Side-chain replacements in a minibinder against a Fusobacterium cytoplasmic protein

How can a small protein cover an oily surface that has charged groups all around it? Nonpolar side chains tend to favor burial, while charges need water or a suitable partner. The site on this target, a cytoplasmic protein from Fusobacterium, presents both kinds across a stretch of helix and the neighboring strands.

Target sequence: MREAKLNSEIKTMRIKDSGKTKEEALGKIFASFRRKVQTEITGVIVKLEPLETYLLDIKEEKKIERFLELFMPREKTIYHIEMEIEYEVKYIKL

Starting binder, a helical minibinder of 86 residues: MLLILRALVHAFENNDDGLDTLAEFAMYIFKKAKREGVDPKELKKVARRLTKAARGAVKRHKAGGRTFTDEQAAIIEKFLNYLEQQ

The predicted pose of the binder on its target:
């Protein structure tokens, strides 16, 4: 039987997301963090702890949309945010 | 700092899963903001908002018939207890 070994690493990850407000875009980044780390870690995550966060970029995108009923263009703002998260992950390889 | 904490309020308000991860982020950022001298009145206000949002998220999670593992529950409880002391 192979012995399971607990691995511990400090890593960084860049995550992008968007939203109608800066709060929404950032909130999506935080909500998705664990899932994104799991896609990169082969094994069972035992502990995941953020150590530092860095706001790398904020972009505004203005889009013009038409509603067929009104036939008038409407401006919408979309915020695109990129963040870098430094984290400690402890996991067991399977 | 306050923008990031408001984003975490939004995350709790719009999510009813992954709450242990959100709680760890929120506690980390709150502690960092406190260490870096963010206005204590603003920190107290956002602590109240985080508590309300997180309790709402927990309620919605349970209303969906879902449970927390013991580890998830411990993380969330630690976070809420921490906020209550602020």
């Amino acid at each position: 039987m192979r012995e399971a070994k607990l691995n511990s690493e400090i890593k960084t990850m860049r995550i992008k997301d968007s939203g109608k407000t800066k709060e929404e875009a950032l909130g999506k980044i935080f909500a998705s963090f664990r899932r994104k780390v799991q896609t990169e870690i082969t094994g069972v995550i035992v502990k995941l702890e953020p150590l530092e966060t860095y706001l790398l970029d904020i972009k505004e995108e203005k889009k013009i949309e038409r509603f067929l009923e009104l036939f008038m263009p409407r401006e919408k703002t979309i915020y695109h945010i990129e963040m870098e998260i430094e984290y400690e992950v402890k996991y067991i390889k399977l | 700092m306050l923008l990031i904490l408001r984003a975490l309020v939004h995350a709790f308000e719009n999510n009813d899963d992954g709450l242990d991860t959100l709680a760890e982020f929120a506690m980390y950022i709150f502690k960092k903001a406190k260490r870096e001298g963010v206005d204590p009145k603003e920190l107290k206000k956002v602590a109240r908002r985080l508590t309300k949002a997180a309790r709402g998220a927990v309620k919605r999670h349970k209303a969906g018939g879902r449970t927390f593992t013991d580890e998830q529950a411990a993380i969330i409880e630690k976070f809420l207890n921490y906020l209550e002391q602020q």

The structures and binding effects described here, however believable, are computed and have not been measured. Each trial makes its replacements in the binder, starting from the best design so far, and is judged against that design.

Trial 1. Q: His10, in the binder's first helix, lies against target Glu23 and Glu24. After H10K, is the binder predicted to attach better than before? A: No, it is predicted to attach less well, and His10 stays. The variant cannot be placed reliably on the target, so the cause is uncertain. Lysine might seem a natural partner for two glutamates, but the shape of the histidine ring may matter more than charge.

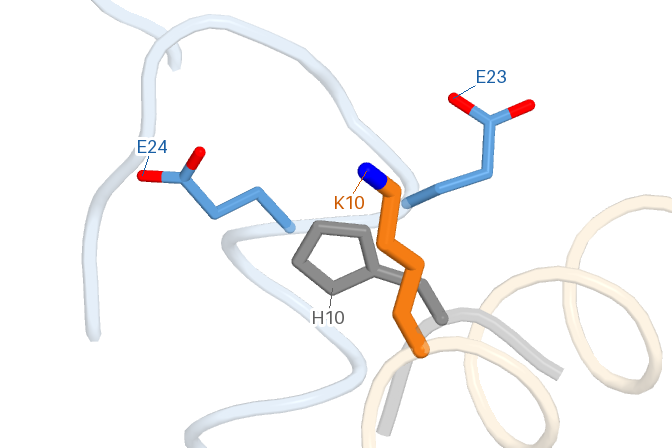
H10K is shown with the old side chain in gray, the new one in orange, and target Glu23 and Glu24 in blue. In every panel, a dashed line is a polar contact in that particular model; only those that persist from model to model count as bonds in the text.

Trial 2. Q: Binder Ala11 rests on target Gly27, and Thr21, in the binder's second helix, meets target Arg34. Would A11Y with T21Y be expected to raise or lower binding? A: Lower it, most likely, so neither is kept. No dependable bound structure emerges. Two large rings may crowd a close approach, although their effects cannot be separated here.

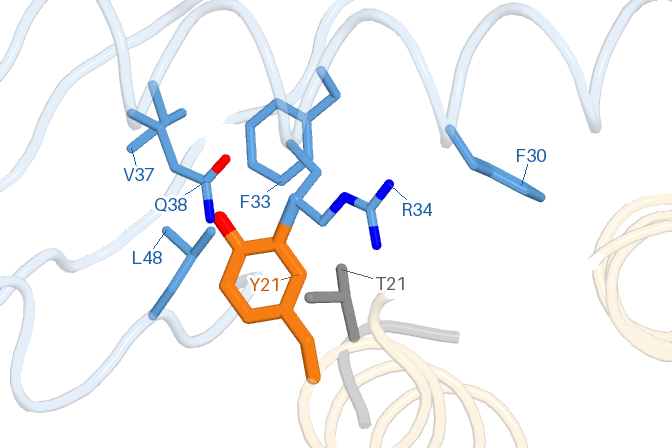
T21Y is shown with target Phe30, Phe33, Arg34, Val37, Gln38 and Leu48.

Trial 3. Q: Does A11Q alone, which lengthens the binder side chain facing target Gly27, make the modelled binder stick better? A: No, predicted binding is worse, and alanine stays. The variant's position on the target is uncertain. Glycine has no side chain and lets another helix come very near, probably leaving room for a methyl group and little more.

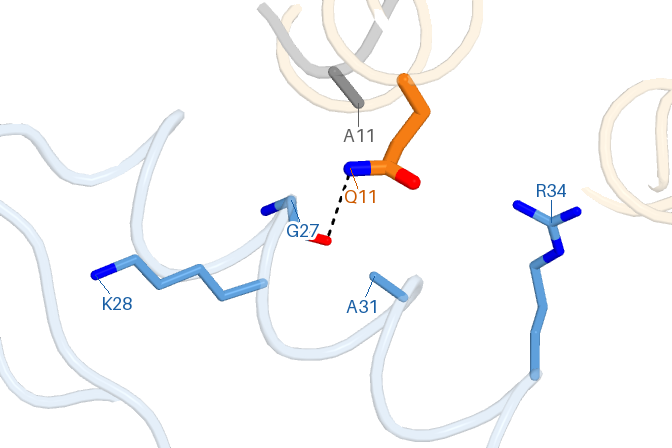
A11Q is shown with target Gly27, Lys28, Ala31 and Arg34.

Trial 4. Q: Phe25, in the binder's second helix, nestles among target Phe30, Phe33, Pro50 and Ile85. Is the target predicted to be bound less tightly after F25V? A: Yes, less tightly in the prediction, so Phe25 remains. There is no trustworthy model of the new contacts, but valine is probably too short to fill this nonpolar hollow between helix and strands.

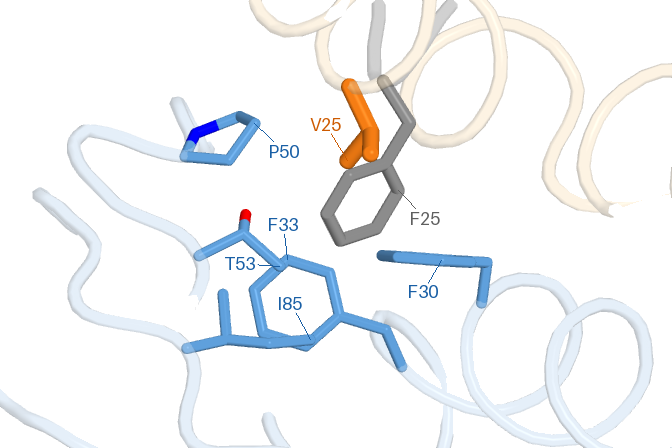
F25V is shown with target Phe30, Phe33, Pro50, Thr53 and Ile85.

Trial 5. Q: Binder Ala11 sits against target Gly27, while Glu71, in the binder's fourth helix, only grazes target Val46. True or false: A11Q with E71K would boost predicted affinity. A: False; predicted affinity goes down, and both are dropped. The bound arrangement is again unresolved. Since A11Q is unfavorable alone, it may account for the loss, and E71K does not rescue it.

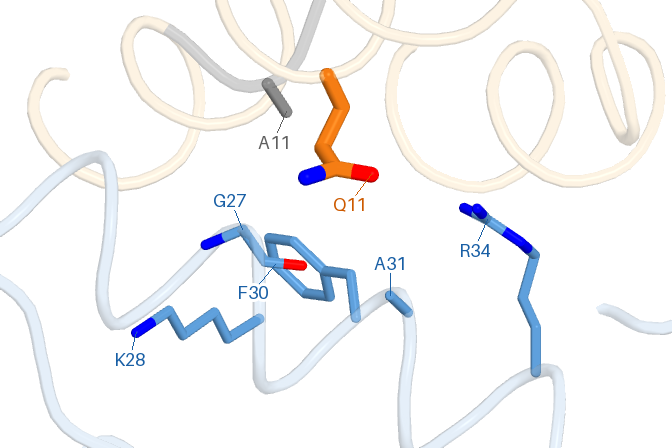
A11Q is shown with target Gly27, Lys28, Phe30, Ala31 and Arg34.

Trial 6. Q: Ile4, in the binder's first helix, contacts target Phe30. What consequence does I4L have for computed binding? A: Computed binding becomes much stronger, and I4L is carried forward. Leu4 lies against target Leu26, while binder Ile29 now reaches target Phe30 and binder Glu24 reaches target Pro50. Leucine has the same atoms as isoleucine but branches farther from the backbone, which may let both binder helices settle more snugly.

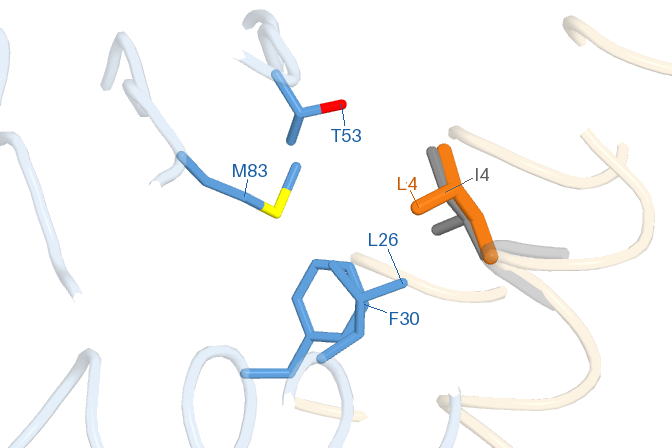
I4L is shown with target Leu26, Phe30, Thr53 and Met83.

Trial 7. Q: Leu3, in the binder's first helix, leans on target Lys22, Glu23 and Leu26. After L3Y, is the binder expected to attach better? A: No, it is expected to attach far less well, so Leu3 stays. Tyr3 only brushes target Glu23 and Leu26, although binder Leu4 gains contact with target Phe30. The rigid ring apparently fits this spot poorly and offers little in exchange for leucine's contacts.

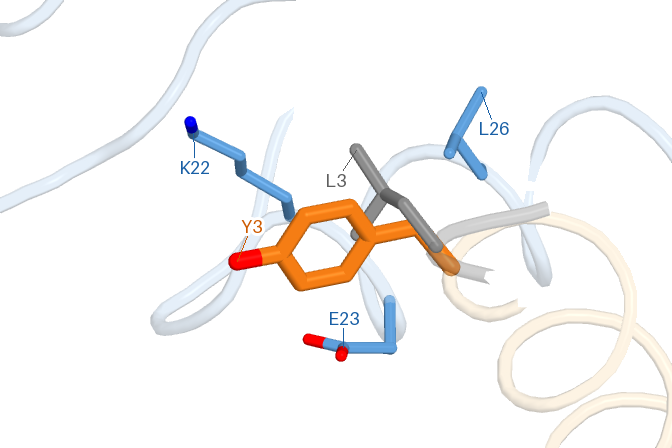
L3Y is shown with target Lys22, Glu23 and Leu26.

Trial 8. Q: Leu22, in the binder's second helix, presses against target Phe30. Relative to the best design so far, would L22V be expected to raise or lower binding? A: Lower it, most likely by a lot, and leucine is retained. Val22 makes only glancing contact with target Phe30 and Ala31. Both residues are nonpolar, so the likely problem is valine's shorter reach, perhaps compounded by its weaker preference for helices.

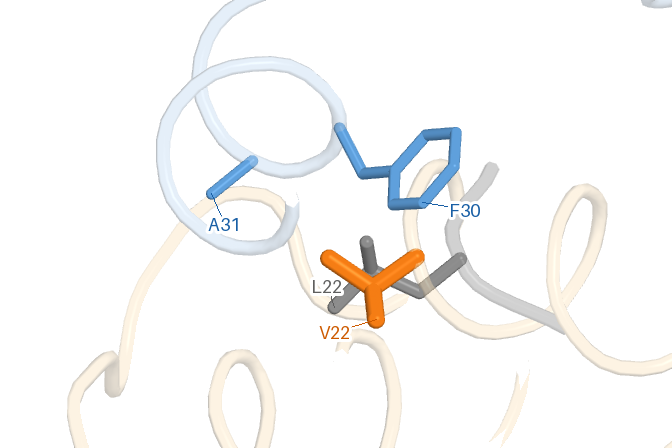
L22V is shown with target Phe30 and Ala31.

Trial 9. Q: Binder His10 contacts target Glu23 and Glu24, and Asn15, in a binder loop, scarcely reaches target Ala31. Do H10Y and N15I make the modelled binder stick better? A: No, they make predicted binding worse and are set aside. Tyr10 keeps both glutamate contacts and adds target Gly27, Ile15 settles on target Ala31, and binder Leu4 picks up target Phe30. These added contacts do not explain the loss.

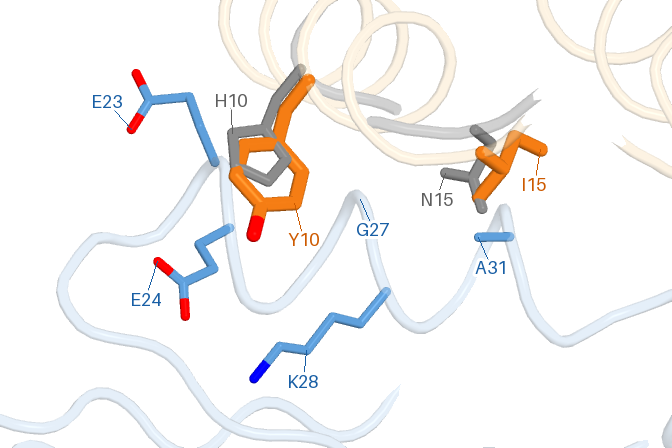
H10Y and N15I are shown with target Glu23, Glu24, Gly27, Lys28 and Ala31.

Trial 10. Q: Ala54, in the binder's third helix, has no consistent contact with the target. Is the target predicted to be bound less tightly after A54L? A: Yes, the prediction is for looser binding, so alanine stays. Leu54 also finds no lasting partner on the target. Interface contacts offer no explanation, though a larger side chain could disturb the binder's own fold.

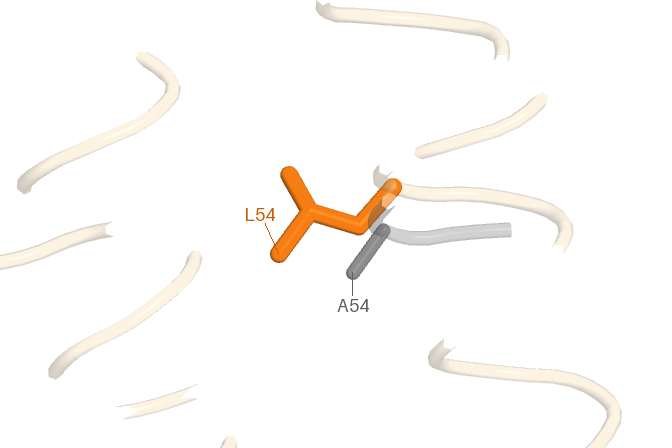
A54L is shown, with no target residue near enough to be drawn.

Trial 11. Q: Ile29, in the binder's second helix, rests against target Phe30. True or false: I29W would boost computed affinity. A: False; computed affinity falls sharply, and Ile29 remains. Trp29 meets target Thr53 instead of Phe30. Binder Phe25 loses its own contact with Thr53, and binder Tyr28 no longer lies against target Glu52. The bulky indole seems to make room for itself at its neighbors' expense.

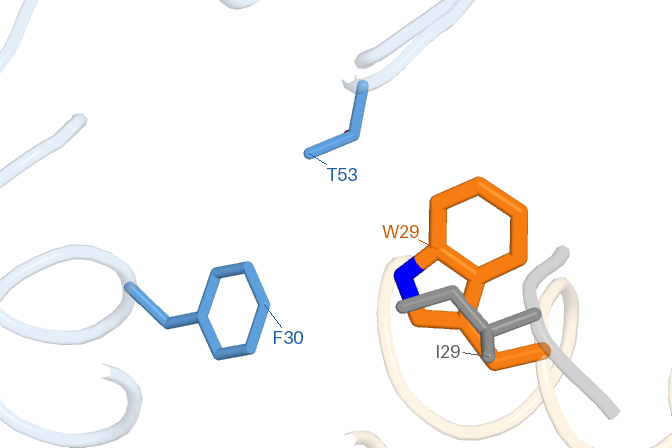
I29W is shown with target Phe30 and Thr53.

Trial 12. Q: Binder Leu4 touches target Leu26, and binder Phe25 touches target Phe30, Phe33, Pro50, Thr53 and Ile85. What consequence do L4I and F25M have for predicted binding? A: Predicted binding becomes much weaker, so neither is adopted. Ile4 returns to target Phe30, and the contacts that binder Glu24 and Ile29 gained in trial 6 disappear. Met25 keeps target Phe30, Phe33 and Pro50 but misses Thr53 and Ile85. Undoing I4L could explain much of the drop, leaving methionine's share unknown.

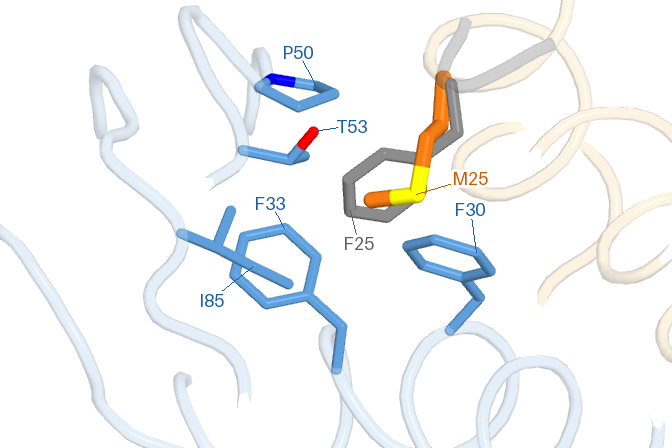
F25M is shown with target Phe30, Phe33, Pro50, Thr53 and Ile85.

Trial 13. Q: Ala7, in the binder's first helix, sits against target Glu23, Leu26 and Phe30, while binder Thr21 now just skims target Phe33 and Arg34. After A7G and T21I, is the binder predicted to attach better? A: Yes, it is predicted to attach better, and both are carried forward. Gly7 touches the target helix only lightly, Ile21 contacts target Phe33, Leu48 and Pro50, and binder Leu4 gains target Met83. Isoleucine may bury more nonpolar surface while glycine permits a closer approach, but neither can be credited alone.

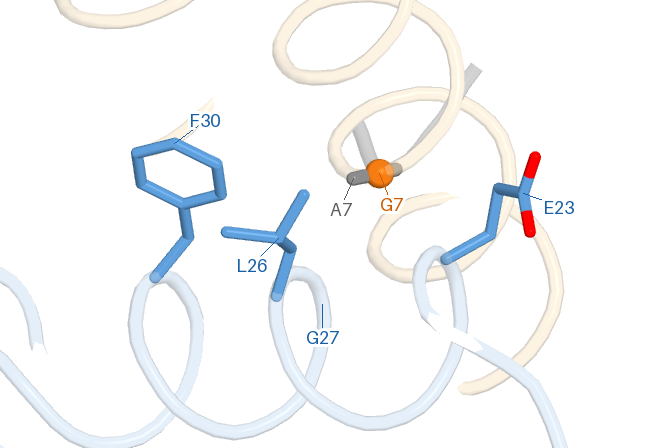
A7G is shown with target Glu23, Leu26, Gly27 and Phe30.

Trial 14. Q: Tyr28, in the binder's second helix, lies on target Leu51 and Glu52, hydrogen bonding to Glu52 and to the backbone of Leu51. Would Y28R be expected to raise or lower binding? A: Raise it, most likely, and Y28R joins the best design so far. Arg28 forms a salt bridge with target Glu49, hydrogen bonds to the backbone of target Pro50 and still rests on Leu51. Its long stem and positively charged tip probably suit this acidic strand better than tyrosine does.

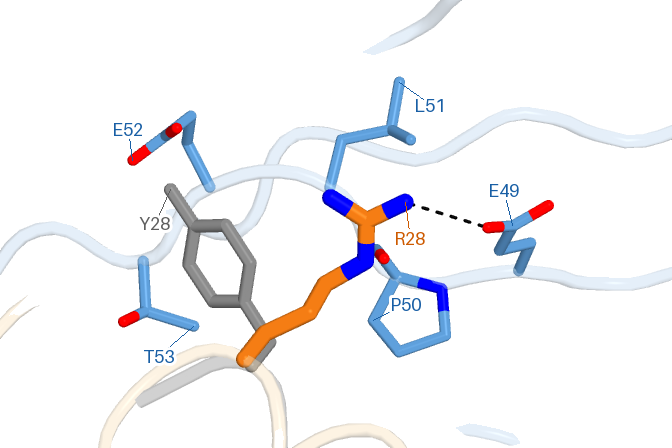
Y28R is shown with target Glu49, Pro50, Leu51, Glu52 and Thr53.

Trial 15. Q: Binder Phe25 occupies the hollow beside target Phe30, and Lys32, farther along the same binder helix, forms a salt bridge with target Glu52. Do F25E and K32F make the modelled binder stick better? A: No, they make predicted binding far worse, and both are dropped. Glu25 retains only target Phe30 and Pro50, Phe32 has no stable target contact, and binder Asp20 loses its salt bridge to target Arg34. Putting a charge in an oily hollow and removing charge pairs could both contribute.

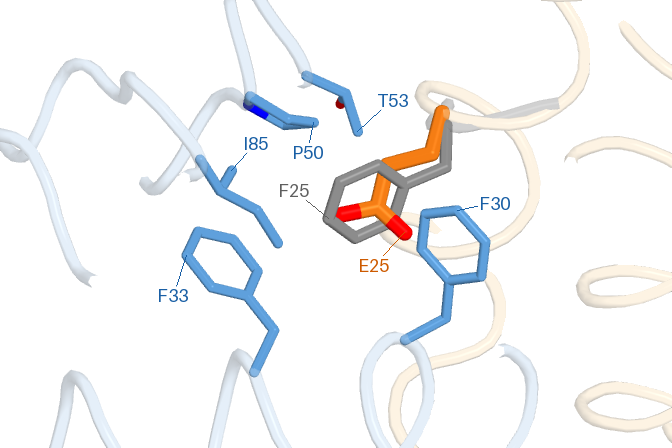
F25E is shown with target Phe30, Phe33, Pro50, Thr53 and Ile85.

Trial 16. Q: Binder Leu22 still lies against target Phe30. Is the target predicted to be bound less tightly after L22F? A: No, about equally tightly in the prediction, and the design keeps leucine. Phe22 contacts target Phe30 and Ala31. Taken with the valine variant, this suggests that the position needs enough length to reach Phe30, while further bulk adds little.

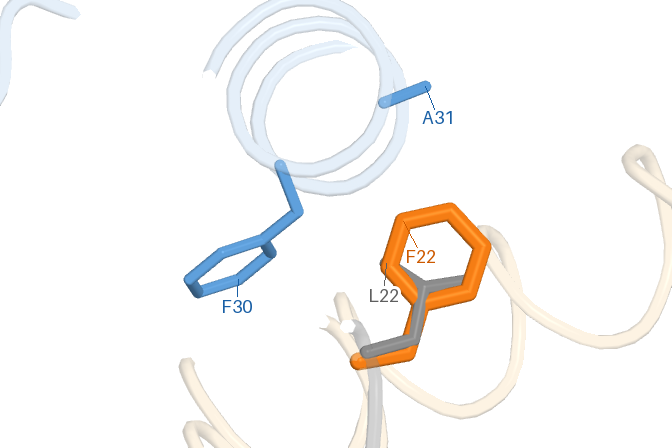
L22F is shown with target Phe30 and Ala31.

Trial 17. Q: Binder Leu3 touches target Lys22, Glu23 and Leu26. True or false: L3E would boost predicted affinity. A: False; predicted affinity stays about level, and Leu3 is retained. Glu3 trades leucine's contacts for a salt bridge with target Lys22, while binder Arg6 loses its bridge to target Glu23. The gain and losses plausibly cancel, whereas tyrosine at this position has no charge to offer in return.

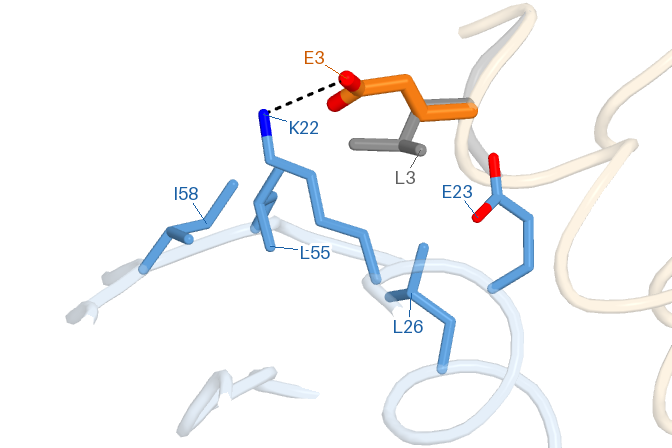
L3E is shown with target Lys22, Glu23, Leu26, Leu55 and Ile58.

Trial 18. Q: Leu8, in the binder's first helix, contacts target Phe30, and Asp20, in its second, forms a salt bridge with target Arg34. What consequence do L8R and D20L have for computed binding? A: Computed binding becomes much weaker, and neither is kept. The complex cannot be modelled with any certainty. A charge beside the Phe30 ring and the loss of a partner for Arg34 are both plausible causes.

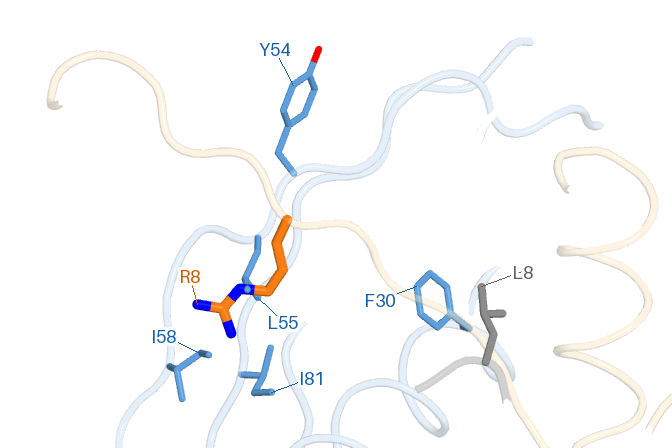
L8R is shown with the variant laid onto the earlier design's pose, alongside target Phe30, Tyr54, Leu55, Ile58 and Ile81.

The best design overall is the one from trial 14, carrying I4L, A7G, T21I and Y28R. It is predicted to bind far better than the starting binder, and its interface is modelled with confidence.

Its sequence: MLLLLRGLVHAFENNDDGLDILAEFAMRIFKKAKREGVDPKELKKVARRLTKAARGAVKRHKAGGRTFTDEQAAIIEKFLNYLEQQ

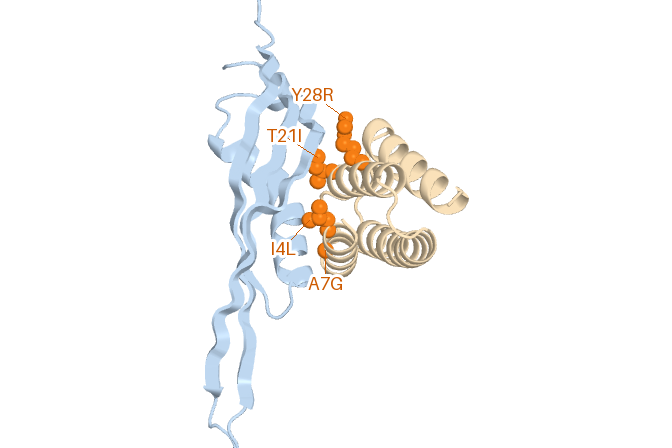
The whole final complex is shown with the target in pale blue, the binder in pale orange, and side chains that differ from the start as orange spheres.

What does this target want from a binder? The predictions favor two helices that cover target Phe30 and its neighbors with well-fitted nonpolar side chains. On the binder, that means leucine at position 4, facing target Leu26 and Met83, and phenylalanine at 25, filling the hollow between helix and strands. Binder Leu8, Ile29 and either leucine or phenylalanine at 22 complete the cover over Phe30. Alanine at 11 suits the close approach to target Gly27, and glycine at 7 with isoleucine at 21 is favored as a pair.

Around this center, the predictions favor arginine at binder position 28, where it reaches target Glu49 and the strand backbone, and histidine at 10. The best model also pairs binder Arg6, Asp20 and Lys32 with target Glu23, Arg34 and Glu52, respectively, though no trial isolates those salt bridges. Binder position 3 accepts leucine or glutamate.

The predictions disfavor valine at binder positions 22 and 25, isoleucine at 4, larger side chains at 11, tyrosine at 3, lysine at 10, tryptophan at 29 and, away from the interface, leucine at 54. Charges at 8 and 25 also look unfavorable, although that evidence comes only from paired replacements.